# Fitting a minibinder to a germin-like protein

A binder for this site on a germin-like protein from Malpighiales has a mixed chemical problem to solve. The target's strands expose a patch of nonpolar side chains, charged residues sit around it, and a stretch of backbone near the N-terminus offers hydrogen bonds. Covering the site displaces water from all of them, so the binder has to supply suitable partners in return.

Target sequence: MDRLNTNGITLARIDYAANAGLNPPHTHPRAAEILMVLEGTVYAGFVTSNPDHRLFSKILRPGDVFVFPFGMIHFQLNLGKTPALAFAALTSQNPGVMTLANGIFGADPSINLEVVAKAFHLDKNLVSKLQGQEWANPS

Starting minibinder, 73 residues: MSRKEKIKRMLRRLIELAYRAMGYDVVVGDMEFEIDEDDNLRSLYLILYDEEGNVVAEERGEGDPNDKRIRIR

Predicted structure:
Amino acid sequence: MDRLNTNGITLARIDYAANAGLNPPHTHPRAAEILMVLEGTVYAGFVTSNPDHRLFSKILRPGDVFVFPFGMIHFQLNLGKTPALAFAALTSQNPGVMTLANGIFGADPSINLEVVAKAFHLDKNLVSKLQGQEWANPS
Amino acid sequence: MSRKEKIKRMLRRLIELAYRAMGYDVVVGDMEFEIDEDDNLRSLYLILYDEEGNVVAEERGEGDPNDKRIRIR
Repeated sequence: MDRLNTNGITLARIDYAANAGLNPPHTHPRAAEILMVLEGTVYAGFVTSNPDHRLFSKILRPGDVFVFPFGMIHFQLNLGKTPALAFAALTSQNPGVMTLANGIFGADPSINLEVVAKAFHLDKNLVSKLQGQEWANPS
Repeated sequence: MSRKEKIKRMLRRLIELAYRAMGYDVVVGDMEFEIDEDDNLRSLYLILYDEEGNVVAEERGEGDPNDKRIRIR
């Protein structure tokens, strides 16, 4: 009889394009993530929640493991000239994903200009330009 | 070691770490999986044991041909 009370696991194969392939800052609202690099060199990190907002990051080589704690903002960047390959385990069958830039600047309908400008301490003209860009979902 | 065996070792470690992150100290015992020529996971079957050697779970998943993910329950 199974006695593990979990939300299951998602295993994912992740490809990072050569020459600065980026998985931009994002969260998994319902999961932690463990990443292990199979091929290439990947810069990865996460930022802790309020109040400290500490960055923990590492350059990962084949066989290296990195943990993205539950719900934290995190990212990866391929530092190599060839594609990188990693596998990840996420602690849910439904981890979700929220890519920060796509949500904030790519929301439809747009978030009120003053909200974003005030939150980011940015000029409204710059925010308007960012909100006017095309925000495609990452693969 | 073969590429498949390298990936098997990696997946075993990833799965054990994921369960530990969820609060469970388990060992992946019997693991079978299939991958295609591009290292996409197609199927996975495993049995989890506690530190005393008792079976605590039997997990399986099937990959979608167009999906780089496999979900295990």

In the starting design, the binder's first helix lies across target I34, M36, L38 and F87. Its fifth strand and tail pair with the backbone of target I9, L11 and R13, and its fourth strand meets target R3 and L4.

Every structure and effect described here comes from a computer prediction of the interface, with nothing measured. Each candidate makes one change to the parent, meaning the best design so far.

## L14R

The L14R substitution sharply reduces predicted affinity for the target. In the parent, binder L14 reaches from the first helix into the nonpolar patch formed by target I34, M36, F87 and A88. With arginine there, the binder cannot be placed reliably, so its new contacts are unknown. The likely difficulty is burying a long, charged side chain among residues that cannot make up for the water it loses. The parent keeps leucine.

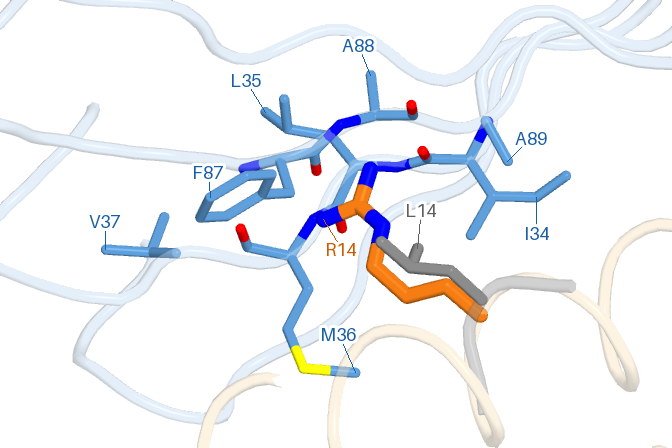
L14R laid onto the parent's pose, with the old side chain in gray, the new one in orange, and target residues including I34, M36, F87 and A88 in blue. Only one of the repeated predictions is pictured each time, with dashes for its possible hydrogen bonds; only those that persist from model to model count as bonds in the text.

## R73Q

Should R73Q be adopted, the target is expected to be held about equally tightly. The binder's last residue only grazes target Q93 as arginine and rests against it as glutamine. Elsewhere, binder K6 loses contact with target L38. The terminal side chain's charge seems dispensable, and the parent stays as it is.

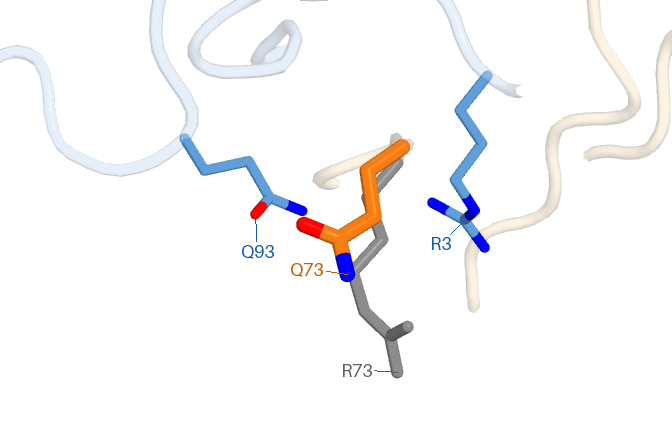
R73Q with target R3 and Q93.

## R13K

The modelled affinity of the R13K variant, set against the parent, comes out roughly even. Binder R13, in the first helix, leans on target M36, and lysine does the same. Both have a hydrocarbon stem beneath a positive tip, which is probably all this contact needs. The change is not kept.

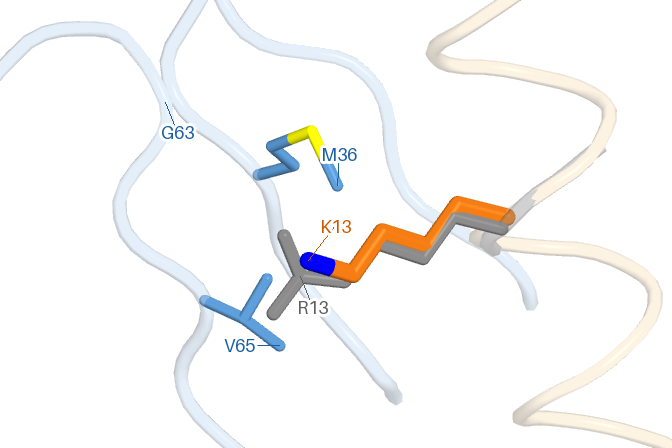
Binder change R13K with target M36, G63 and V65.

## A18T

According to the prediction, A18T makes the binder worse at holding the target. Binder A18, in the first helix, sits against target I9. Threonine keeps that contact and adds target A89, while binder L14 also reaches A89 and binder I15 reaches I9. In exchange, binder L17, Y19 and Y24 lose their side-chain contacts with target I34, T6 and N5, respectively.

A branched, partly polar side chain may be too much for this close approach, shifting the helix at its neighbors' expense. Alanine stays.

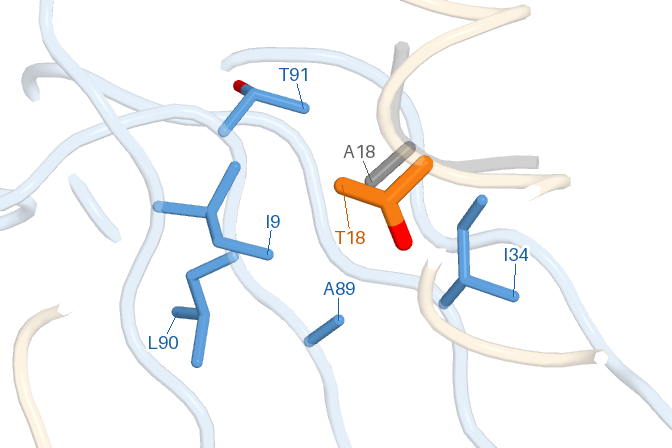
A18T with target I9, I34, A89, L90 and T91.

## I72L

Were the binder to take on I72L, the predicted result would be an improvement in binding. This residue lies in the tail just past the fifth strand, and its backbone hydrogen bonds to target I9 and Q93 survive the change. The side chain switches partners, from target L11 to target I9. Binder I70 also loses its side-chain contact with target L11, and binder K68 no longer holds its positive charge near that of target R13.

Leucine is the same size as isoleucine but branches farther from the backbone, which may suit the space beside target I9. The I72L candidate becomes the parent.

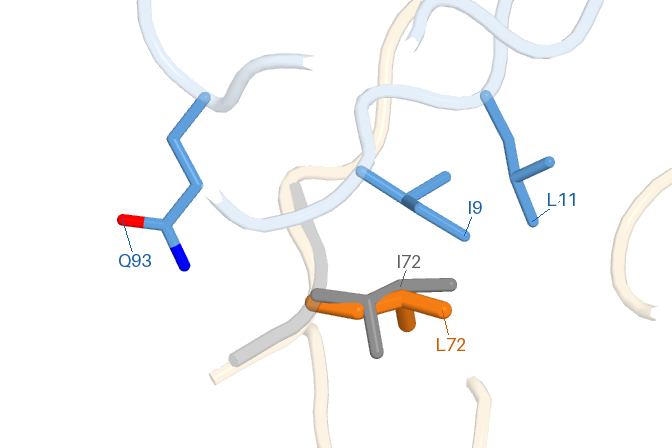
I72L with target I9, L11 and Q93.

## V55I

The V55I substitution is essentially neutral with respect to computed affinity. In a binder loop, V55 brushes target R3, whereas the longer isoleucine meets target M1. Binder K68 also returns to the vicinity of the like charge on target R13. A contact at the very end of a chain, where residues are often mobile, may be worth little. Valine is retained.

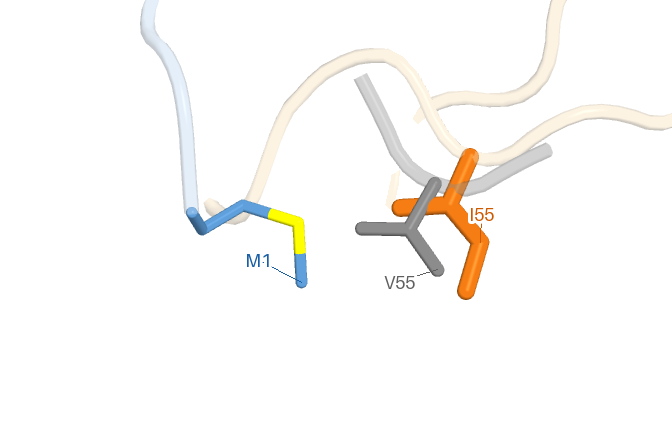
V55I with target M1.

## Y24S

Should Y24S be adopted, the prediction is that the target will be held more weakly. From the loop after the first helix, binder Y24 covers target L4, N5 and T6 and hydrogen bonds to the backbone of N5. Serine makes only glancing contact with L4 and T6, and the hydrogen bond is gone.

Although both residues carry a hydroxyl, serine apparently lacks the reach and broad surface that the ring provides. Binder L72 gains contact with target L11, but this does not make up the loss, and tyrosine stays.

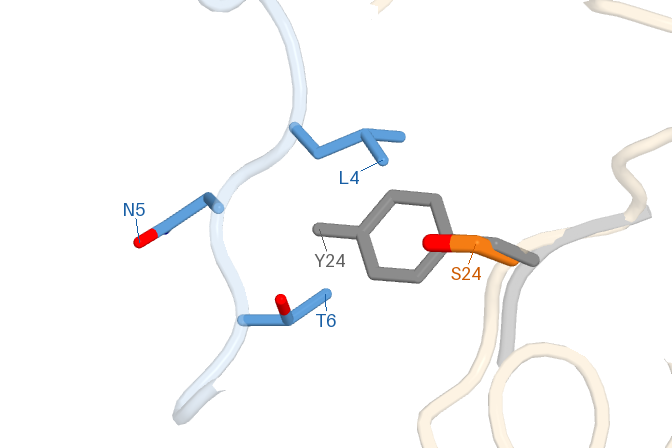
Y24S with target L4, N5 and T6.

## M22W

Set against the parent, the M22W variant comes out behind in predicted affinity. Binder M22, at the end of the first helix, nestles among target T6, I9 and T91. Tryptophan keeps T6 and T91, adds target N7 and forms a hydrogen bond to the backbone of T91, but it gives up I9.

The rigid ring may be unable to follow flexible methionine toward that nonpolar partner, and the new polar contacts seem a poor trade. The change is dropped.

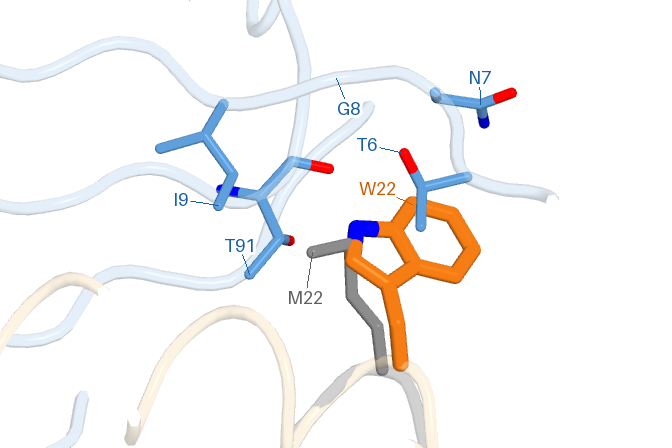
M22W with target T6, N7, G8, I9 and T91.

## R3K

According to the prediction, R3K makes the binder no better or worse at holding the target. Binder R3, near the start of the first helix, forms a salt bridge with target E39, and lysine preserves it. Added contacts between binder V56 and target R3, and between binder L72 and target L11, bring no clear benefit. Either positive residue appears to serve, and the parent keeps arginine.

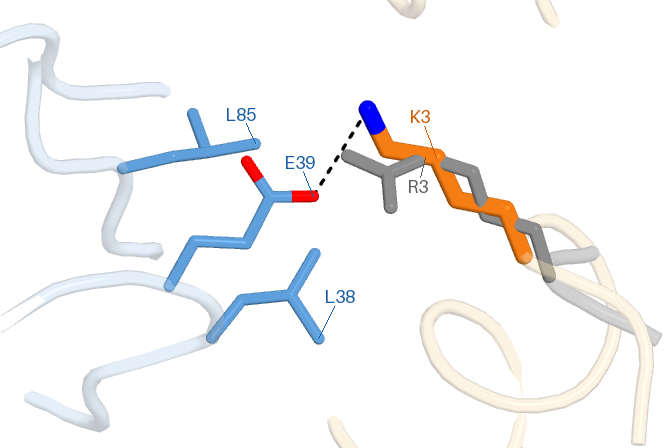
Binder change R3K with target L38, E39 and L85.

## L48Y

Were the binder to take on L48Y, the computed result would be a large loss of binding. Binder L48, in the third strand, only skims target L4, and tyrosine finds no consistent partner on the target. The small shifts elsewhere are mixed: binder K68 nears the like charge of target R13, for example, while binder E59 leaves that of target D2.

The contacts do not explain so large a drop. One possibility is that the bulkier, more polar ring disturbs the binder's own fold. Leucine remains.

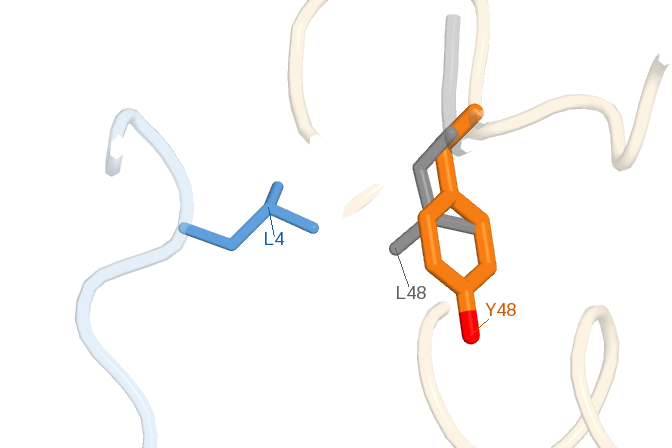
L48Y with target L4.

## L14F

The L14F substitution greatly reduces modelled affinity for the target. Phenylalanine keeps leucine's contacts with target I34, M36, F87 and A88 and adds L35 and A89, while binder L17 reaches target V65. Earlier in the helix, however, binder I7, M10 and R13 come away from target L38, F87 and M36, respectively.

The larger ring may be propping that part of the helix off the surface. Together with L14R, this suggests that the position needs a particular size as well as nonpolar character. The parent is unchanged.

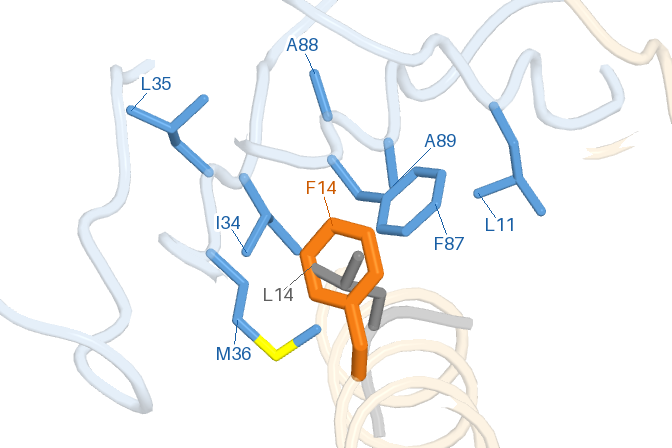
L14F with target residues including I34, L35, M36, F87, A88 and A89.

## A21G

With A21G adopted, the target would be held about as tightly in the prediction. Binder A21, late in the first helix, lightly touches target T91, and glycine makes no lasting contact. The backbone hydrogen bond between binder V56 and target R3 disappears, as does the close approach of the negative charges on binder E59 and target D2. The methyl group seems to add little, but removing it gains nothing, so alanine stays.

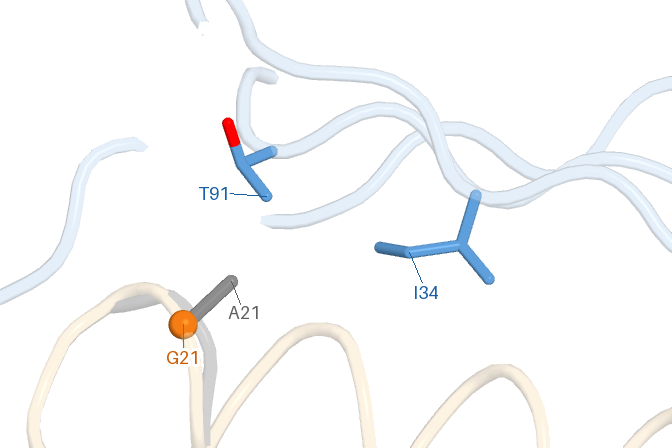
A21G with target I34 and T91.

## I70L

The predicted affinity of the I70L variant, set against the parent, comes out ahead. Either residue at this position in the binder's fifth strand makes the same backbone hydrogen bond with target L11. The differences lie elsewhere: binder L41 gains contact with target L11, binder L11 loses target F87, and the charge on binder K68 again approaches target R13.

Leucine's shape may let nearby side chains settle better around target L11, though the contacts leave the cause uncertain. I70L is carried forward with I72L in the new parent.

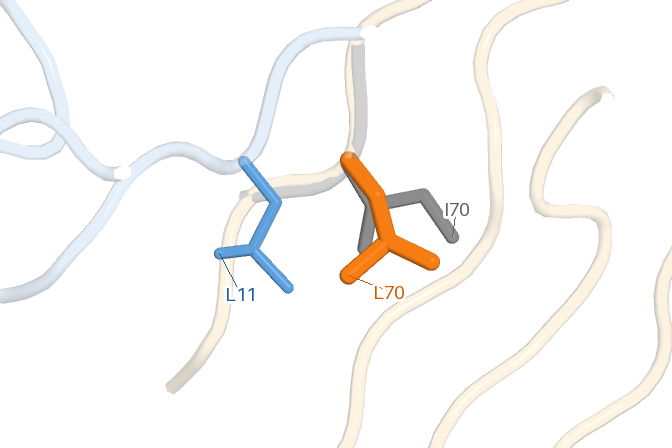
I70L with target L11.

## D39A

According to the prediction, D39A leaves the binder about as good at holding the target. Binder D39 sits in a loop at the fringe of target R13, L85 and F87, and alanine remains in faint contact with R13 and F87. The aspartate has no salt bridge to that arginine to lose, which may be why its charge matters little. The change is not taken up.

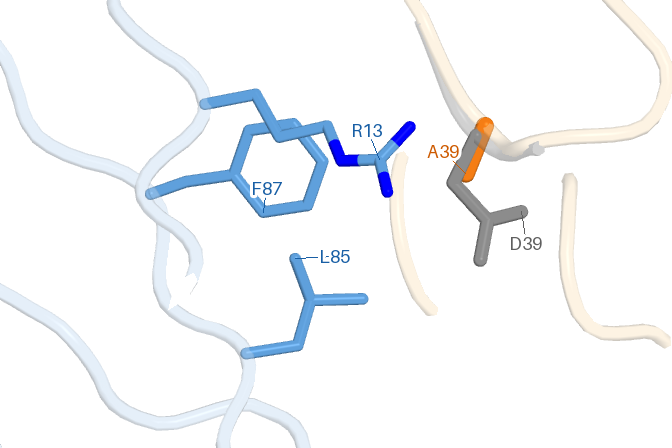
D39A with target R13, L85 and F87.

## A57K

Were the binder to take on A57K, no appreciable change in binding would be expected. Binder A57, in the fourth strand, rests against target L4. Lysine keeps that contact and extends to target D2, forming a salt bridge. Such pairs often yield little at an exposed edge, perhaps here too, because both charges are already well served by water. The parent keeps alanine.

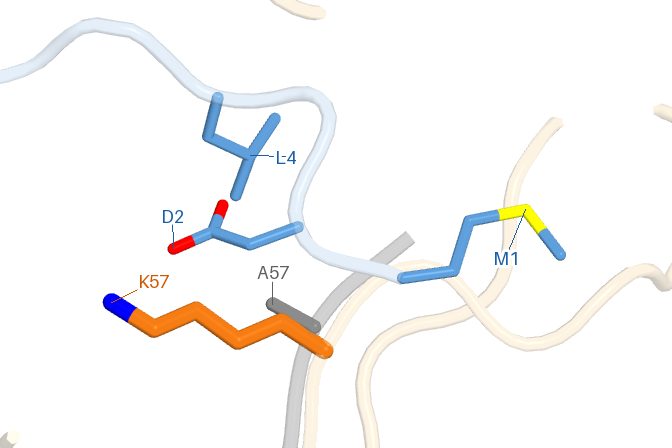
A57K with target M1, D2 and L4.

## M10I

The M10I substitution is about neutral with respect to predicted affinity. From the first helix, isoleucine meets target M36, L38 and F87 just as methionine does. At the binder's far end, R71 loses contact with target T10, and L72 loses its side-chain contact with target I9. This helix position seems to accept either nonpolar shape, and methionine stays.

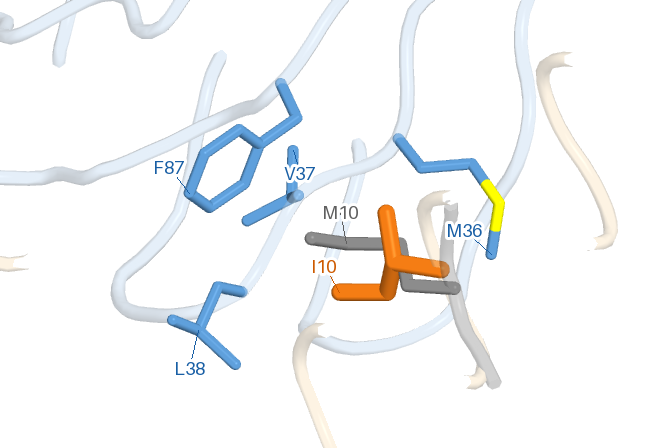
M10I with target M36, V37, L38 and F87.

## The final design

The best design carries I70L and I72L. Its predicted binding is far better than that of the starting design, and its interface is modelled with confidence.

Final sequence: MSRKEKIKRMLRRLIELAYRAMGYDVVVGDMEFEIDEDDNLRSLYLILYDEEGNVVAEERGEGDPNDKRLRLR

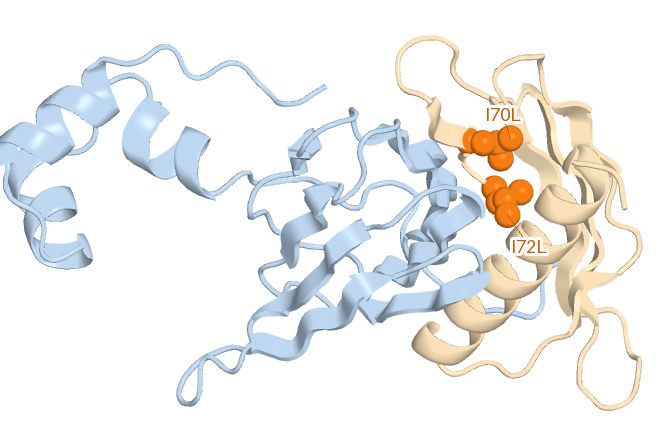
The final complex, with the target in pale blue, the binder in pale orange, and the side chains changed by I70L and I72L as orange spheres.

## What this target wants from a binder

The predictions favor a helix that lays moderately sized nonpolar side chains, at binder positions 7, 10, 14 and 17, across target I34, M36, L38 and F87. Position 10 accepts methionine or isoleucine, while position 14 strongly prefers leucine to arginine or phenylalanine. Near target I9, they favor small A18 over threonine and flexible M22 over tryptophan, with the ring of binder Y24 covering target L4 to T6.

They also favor backbone pairing along target I9 to R13, with leucine in place of isoleucine at binder positions 70 and 72. The edges are more tolerant: arginine or lysine serves at binder positions 3 and 13, and an added salt bridge from position 57 brings no clear gain.

What the predictions warn against is charge or extra bulk at binder position 14, crowding at 18 and 22, trimming 24 to serine, and tyrosine at 48, even though that position hardly meets the target. A side chain that touches more of the target can still lower predicted binding, so judge each change by how the whole interface fits afterward.